Researcher: The target is a P-II family nitrogen regulator from Pseudonocardia: MKLVSAVIAPERFAAVREALRTFADLGLTVTEVFERDRSGRHEEVYRGRHVQVDVSPGVRMEIVAPDGDAADLVHIIARVAAGQPGDGRVWVCPVEAMVRVRTGERGVDAL

The starting binder is a nanobody: QVQLVESGGGLVQPGRSLRLSCAASGYTLSDYPTAWYRQAPGKQRELVASIRTSGRTYYADSVKGRFTISRDNGKNTVYLQMNSLKPEDTAVYYCNVNGNDYWGQGTQVTVSS

Structure prediction before any mutation:
């Protein structure tokens, strides 16, 4: 099993979600994040002031998948998230163990 | 952009078979997860079968045991073998790679007595 993780622009999330939905019925965990990115500093309005900030909102996506699906998931996310406006990163980690809380199923059976 | 062309549809009686073809130009299909979808009038497009880059396959419950997806890398073509066709299989069939926004015209499959 692999954990496929990404942080993408919020504006690209709907397109990426749809591409993933039509690929497989896999669980998707979504987290709103702020990322210090390479695009540099920008201004935001905070309590009526213009302030310089070095973080931007992003969407973190996490999918645990069979090994045979991981490369396809990386490819889909990278391609679809690259649309306008878009940037992000996708990475893969091995998953040593997984248990489905409701059923006690283990490994790939817990998917 | 990926350009995909579907073919092989037709009018057939229940219980018969059809083989759909999905040919790509400008892209190598073995590098993309490729799938067949179908859309009946008034319904949403649904996933029918998928082949991963690894060769692993997936089927919707409604077609398991009757349909087979395959890929011929030498011809850069993905196929859908549809056996034991039912009237409920009547739809326009599309192939696409996941995440591609451009859909072809599809190929009509009509199953009627």
């Amino acid at each position: 099993m692999k954990l496929v993780s990404a942080v993408i622009a919020p504006e690209r999330f709907a397109a990426v979600r749809e591409a993933l939905r039509t690929f497989a019925d896999l669980g998707l965990t979504v987290t709103e994040v702020f990322e210090r990115d390479r695009s540099g500093r920008h201004e935001e309005v905070y309590r009526g002031r213009h302030v310089q900030v070095d973080v931007s909102p992003g969407v973190r996506m996490e999918i645990v998948a069979p090994d045979g699906d991981a490369a396809d998931l990386v490819h889909i996310i990278a391609r679809v998230a690259a649309g306008q406006p878009g940037d992000g990163r996708v990475w893969v980690c091995p998953v040593e163990a997984m248990v489905r809380v409701r059923t006690g199923e283990r490994g790939v059976d817990a998917l | 952009q990926v350009q995909l062309v579907e073919s092989g549809g037709g009018l057939v009686q229940p219980g018969r078979s059809l083989r759909l073809s999905c040919a790509a130009s400008g892209y190598t299909l073995s590098d993309y997860p490729t799938a067949w979808y179908r859309q009946a009038p008034g319904k949403q497009r649904e996933l029918v079968a998928s082949i991963r880059t690894s060769g692993r396959t997936y089927y919707a419950d409604s077609v398991k045991g009757r349909f087979t997806i395959s890929r011929d890398n030498g011809k850069n073509t993905v196929y859908l073998q549809m056996n034991s066709l039912k009237p409920e299989d009547t739809a326009v069939y599309y192939c696409n790679v996941n995440g591609n926004d451009y859909w072809g015209q599809g190929t009509q499959v009509t199953v009627s007595s």

Where do they meet?

Modeller: At the target's helical stretches Ala19–Thr22 and Gly68–Val80, with loop residues including Phe23, Asp25 and Pro66. Nanobody numbering is sequential. All structures and outcomes here are computed predictions, judged at the interface, rather than measurements. Each step mutates the template, meaning the best design so far.

Researcher: What happens with P33Y in CDR1 and N98H in CDR3?

Modeller: Predicted binding is weaker. Binder Pro33 rests against target Phe23, Asp72 and Ile76, while Asn98 hydrogen-bonds to Thr22 and Arg79. The variant has no reliable placement; either larger ring might crowd the site.

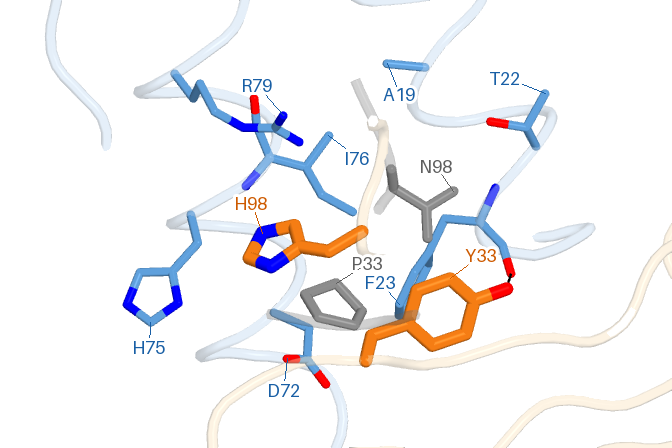
P33Y and N98H near target Phe23 and Ile76, with old side chains gray, new ones orange and target residues blue. Dashes in these pictures mark polar contacts in a single prediction; only those that persist from model to model count as bonds in the text.

Researcher: And P33I with R52D in CDR2?

Modeller: Predicted binding is much weaker, with no dependable pose. Binder Arg52 forms a salt bridge with target Asp69, which aspartate would plausibly repel. Isoleucine's bulk may contribute too.

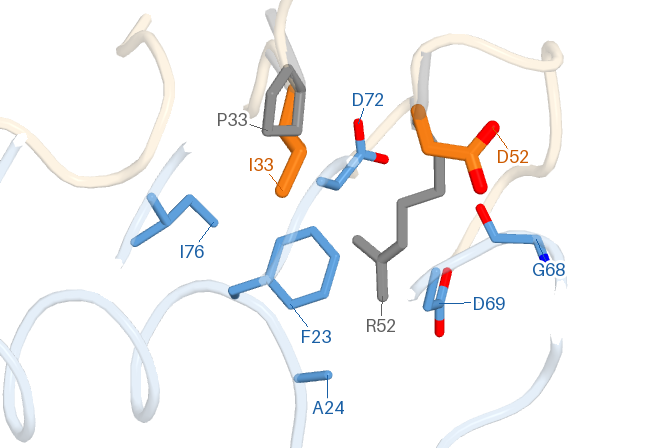
P33I and R52D overlaid on the earlier pose, near target Phe23 and Asp69.

Researcher: What about T53S in CDR2?

Modeller: The modelled interface improves greatly, making this the template. Serine keeps threonine's backbone and side-chain hydrogen bonds to target Asp72 but no longer presses against it. Removing the methyl may let the binder resettle: the pose shifts, Arg52 gains a salt bridge to target Asp25, and Leu47 meets Thr22.

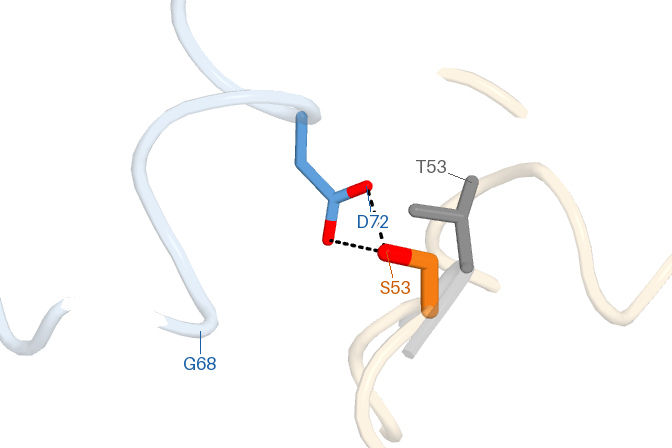
T53S beside target Gly68 and Asp72.

Researcher: How does D101P in CDR3 fare?

Modeller: It is predicted to be strongly deleterious. Binder Asp101 pairs with target Arg79, whereas uncharged proline makes no lasting contact and may constrain the loop. The pose moves, and Arg52 loses Asp25.

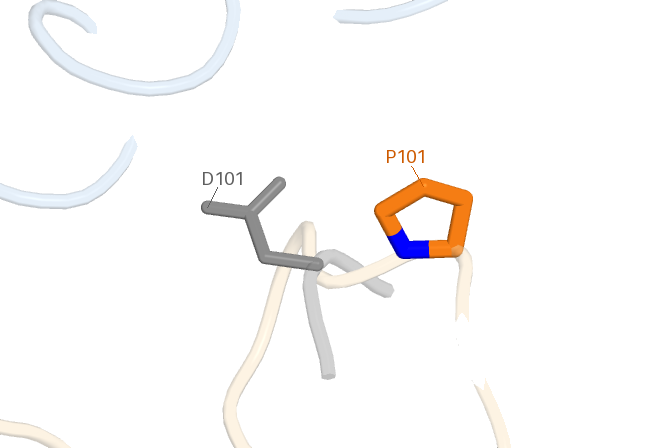
D101P with the old binder overlaid on the new pose and no target residue close enough to draw.

Researcher: Y27E in CDR1 with S54N in CDR2?

Modeller: Predicted binding is sharply reduced. Binder Tyr27 grazes target Arg79, and glutamate finds no stable partner. Asn54 keeps serine's contact with target Gly68 and adds a hydrogen bond to its backbone, while Arg56 leaves Pro66. These modest changes hardly explain the drop.

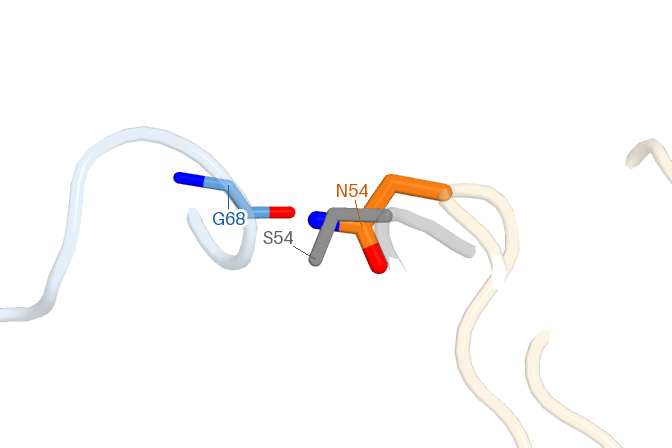
S54N beside target Gly68.

Researcher: What does N98L do?

Modeller: Predicted binding is essentially unchanged, so the template stays. Binder Asn98 only skims target His75, Ile76 and Arg79 here. Leucine lies against Ile76 and bonds to His75 through its backbone, but the pose shifts and losses at Phe23, Gly68 and Pro66 may offset that.

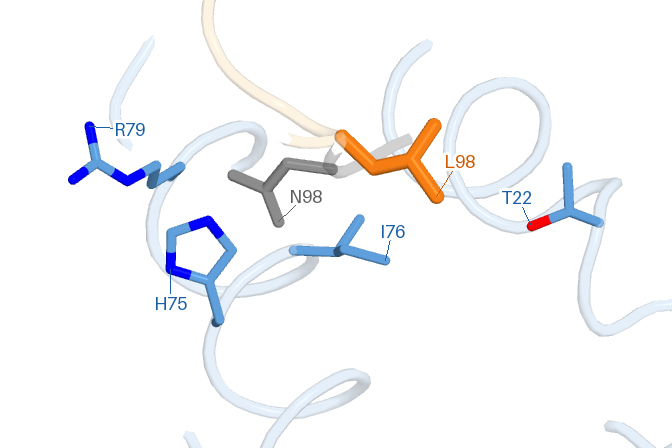
N98L near target His75, Ile76 and Arg79.

Researcher: And P33N with N100H in CDR3?

Modeller: This is expected to be a far weaker binder, with no trustworthy pose. Binder Asn100 only brushes target Glu18 and Ala19, whereas Pro33 sits against Phe23 and Asp72. Polar asparagine may suit that aromatic neighbour poorly, though histidine could be responsible.

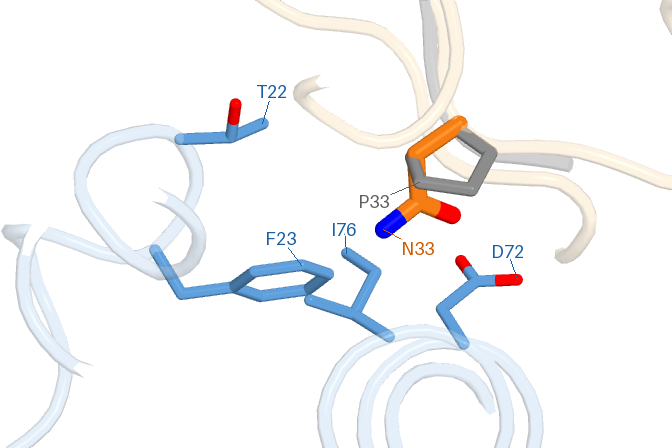
P33N overlaid on the earlier pose, near target Phe23 and Asp72.

Researcher: What about R52F alone?

Modeller: Predicted binding is much weaker. Binder Arg52 lies against target Phe23 and bridges to Asp25 and Asp69. Phenylalanine offers neither charge nor side-chain hydrogen bonds, which probably explains why no convincing pose emerges.

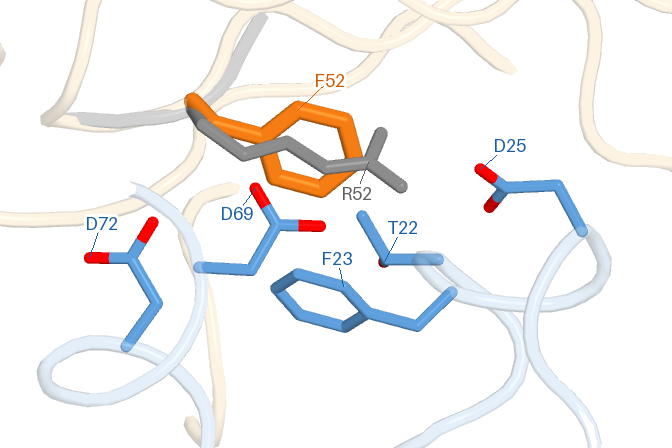
R52F overlaid on the earlier pose, near target Phe23, Asp25 and Asp69.

Researcher: P33A together with N100D?

Modeller: Predicted binding is improved, and both mutations enter the template. Binder Ala33 still touches target Phe23 and Asp72, and adds a backbone hydrogen bond to Asp72, plausibly through the amide hydrogen that proline lacks. Residue 100 trades slight contact with Glu18 and Ala19 for slight contact with Arg79, whose charge may suit aspartate. Binder Asp31 and Asn98 also gain contacts with His75. Neither mutation can be credited alone.

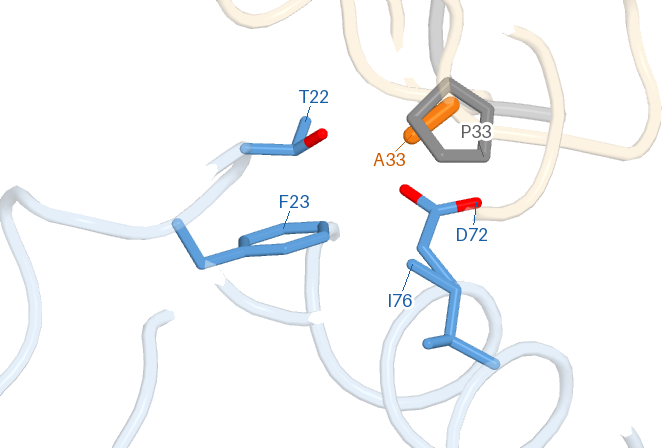
P33A near target Phe23, Asp72 and Ile76.

Researcher: How does N98L behave on this template?

Modeller: It is predicted to be roughly neutral and is not kept. Binder Asn98 touches target His75 and hydrogen-bonds to Ile76 and Arg79. Leucine instead nestles against Thr22 and Ile76, apparently a fair exchange of polar for hydrophobic contact.

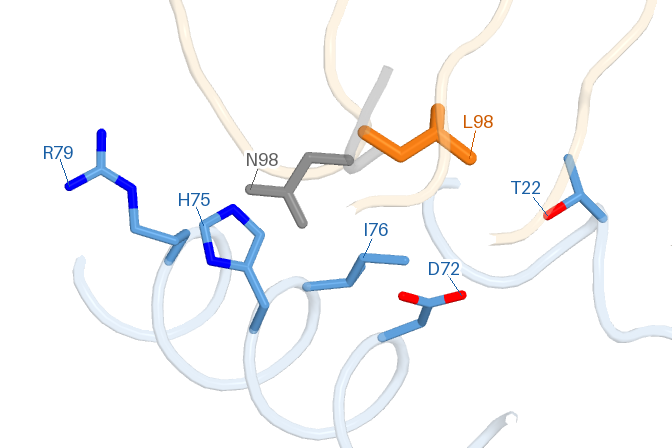
N98L near target Thr22, Ile76 and Arg79.

Researcher: What about R56T and Y58R in CDR2?

Modeller: The modelled interface deteriorates greatly. Binder Arg56 bridges to target Asp25 and Asp69 and touches Pro66; threonine holds none of these. Arg58 reaches Asp69 but gives up tyrosine's contact with Asp25, and the pose shifts. Relocating the charge seems a poor substitute.

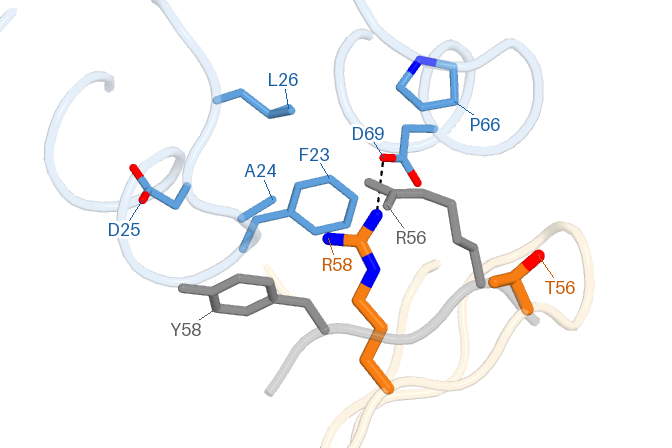
R56T and Y58R near target Asp25, Pro66 and Asp69.

Researcher: And R52Y with D100N?

Modeller: Predicted binding is reduced. Binder Tyr52 preserves arginine's hydrogen bond to the target's Thr22 backbone and its contact with Phe23, but both it and Arg56 lose Asp25. Asn100 gains a hydrogen bond to Arg79, so the missing salt bridges are the likelier cause.

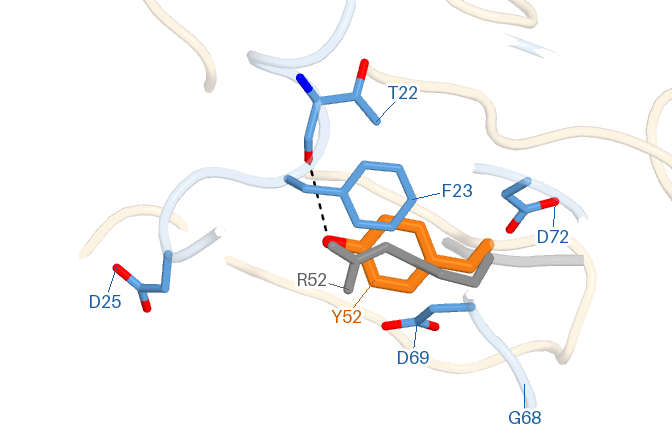
R52Y near target Thr22, Phe23 and Asp25.

Researcher: S53T with D100N?

Modeller: This is expected to be a much weaker binder. Binder Thr53 keeps the hydrogen bonds to target Asp72 but presses on it again, while residue 100 still only grazes Arg79. The pose shifts, and Ala35 and Tyr37 lose Thr22. The earlier T53S step suggests the methyl is at least partly responsible.

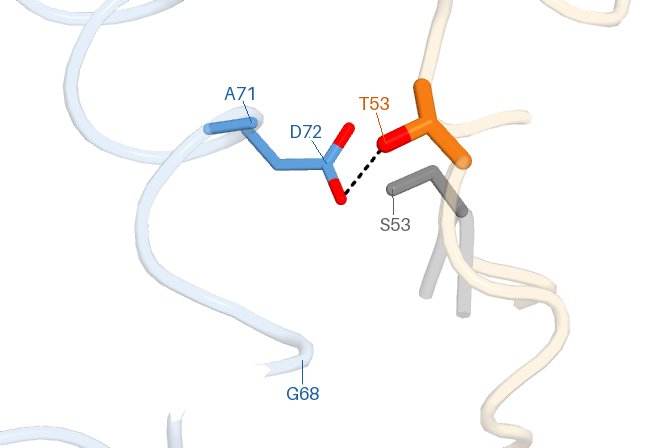
S53T beside target Ala71 and Asp72.

Researcher: What of D31W in CDR1 with S53N?

Modeller: Predicted binding falls steeply, and the pose is unresolved. In the template, binder Asp31's backbone bonds to target His75, and Ser53 bonds to Asp72. Both replacements are larger, so either might obstruct this helix.

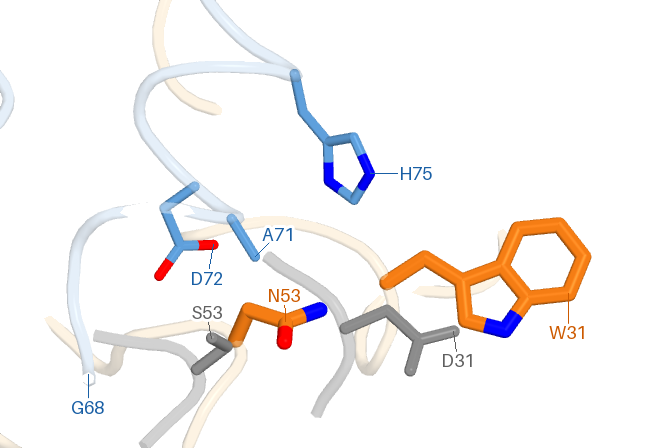
D31W and S53N near target Asp72 and His75.

Researcher: And G99L with D101L in CDR3?

Modeller: The pair is predicted to be highly deleterious. Binder Leu99 keeps glycine's backbone bond to target Arg79 and adds contact with Ala19, Phe23 and Ile76. Leu101, like aspartate here, only skims Arg79. However, Ala35, Tyr37 and Leu47 all lose Thr22, perhaps displaced by the added bulk; losing the negative charge may matter too.

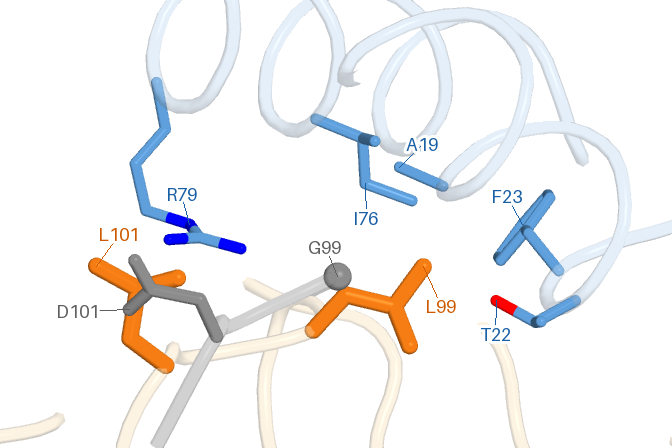
G99L and D101L near target Phe23, Ile76 and Arg79.

Researcher: What about S50N and R52P in CDR2?

Modeller: Predicted binding is far weaker, with no credible pose. Binder Ser50 makes only marginal contact with target Thr22. Proline cannot reproduce Arg52's salt bridge to Asp25 and may distort the loop, making it the likelier cause.

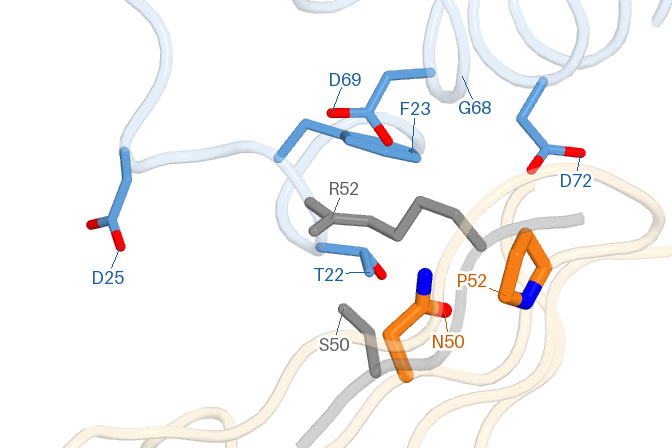
S50N and R52P overlaid on the earlier pose, near target Thr22, Phe23 and Asp25.

Researcher: Which design is best overall?

Modeller: The one carrying P33A, T53S and N100D: QVQLVESGGGLVQPGRSLRLSCAASGYTLSDYATAWYRQAPGKQRELVASIRSSGRTYYADSVKGRFTISRDNGKNTVYLQMNSLKPEDTAVYYCNVNGDDYWGQGTQVTVSS

Its predicted binding is much stronger than the starting design's, with moderate confidence in the modelled interface.

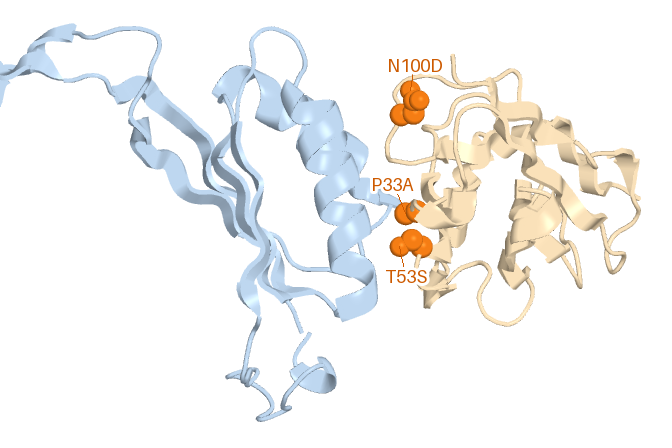
The final complex, with target pale blue, binder pale orange and mutated side chains as orange spheres.

Researcher: What does this target want from a binder?

Modeller: The predictions favor arginines at binder positions 52 and 56, facing target Asp25 and Asp69, and small residues against Asp72. Serine suits position 53, and alanine appears to suit 33, although it arrived with Asp100. Binder Ala35, Tyr37 and Leu47 hold target Thr22, while Asp31, Tyr32, Asn98 and Gly99 line the helix from His75 to Arg79. Position 98 accepts asparagine or leucine.

The predictions argue against removing those arginines, threonine at 53 and proline at 101. Larger side chains at 33 and 99 also look unfavorable, though that evidence comes only from paired mutations.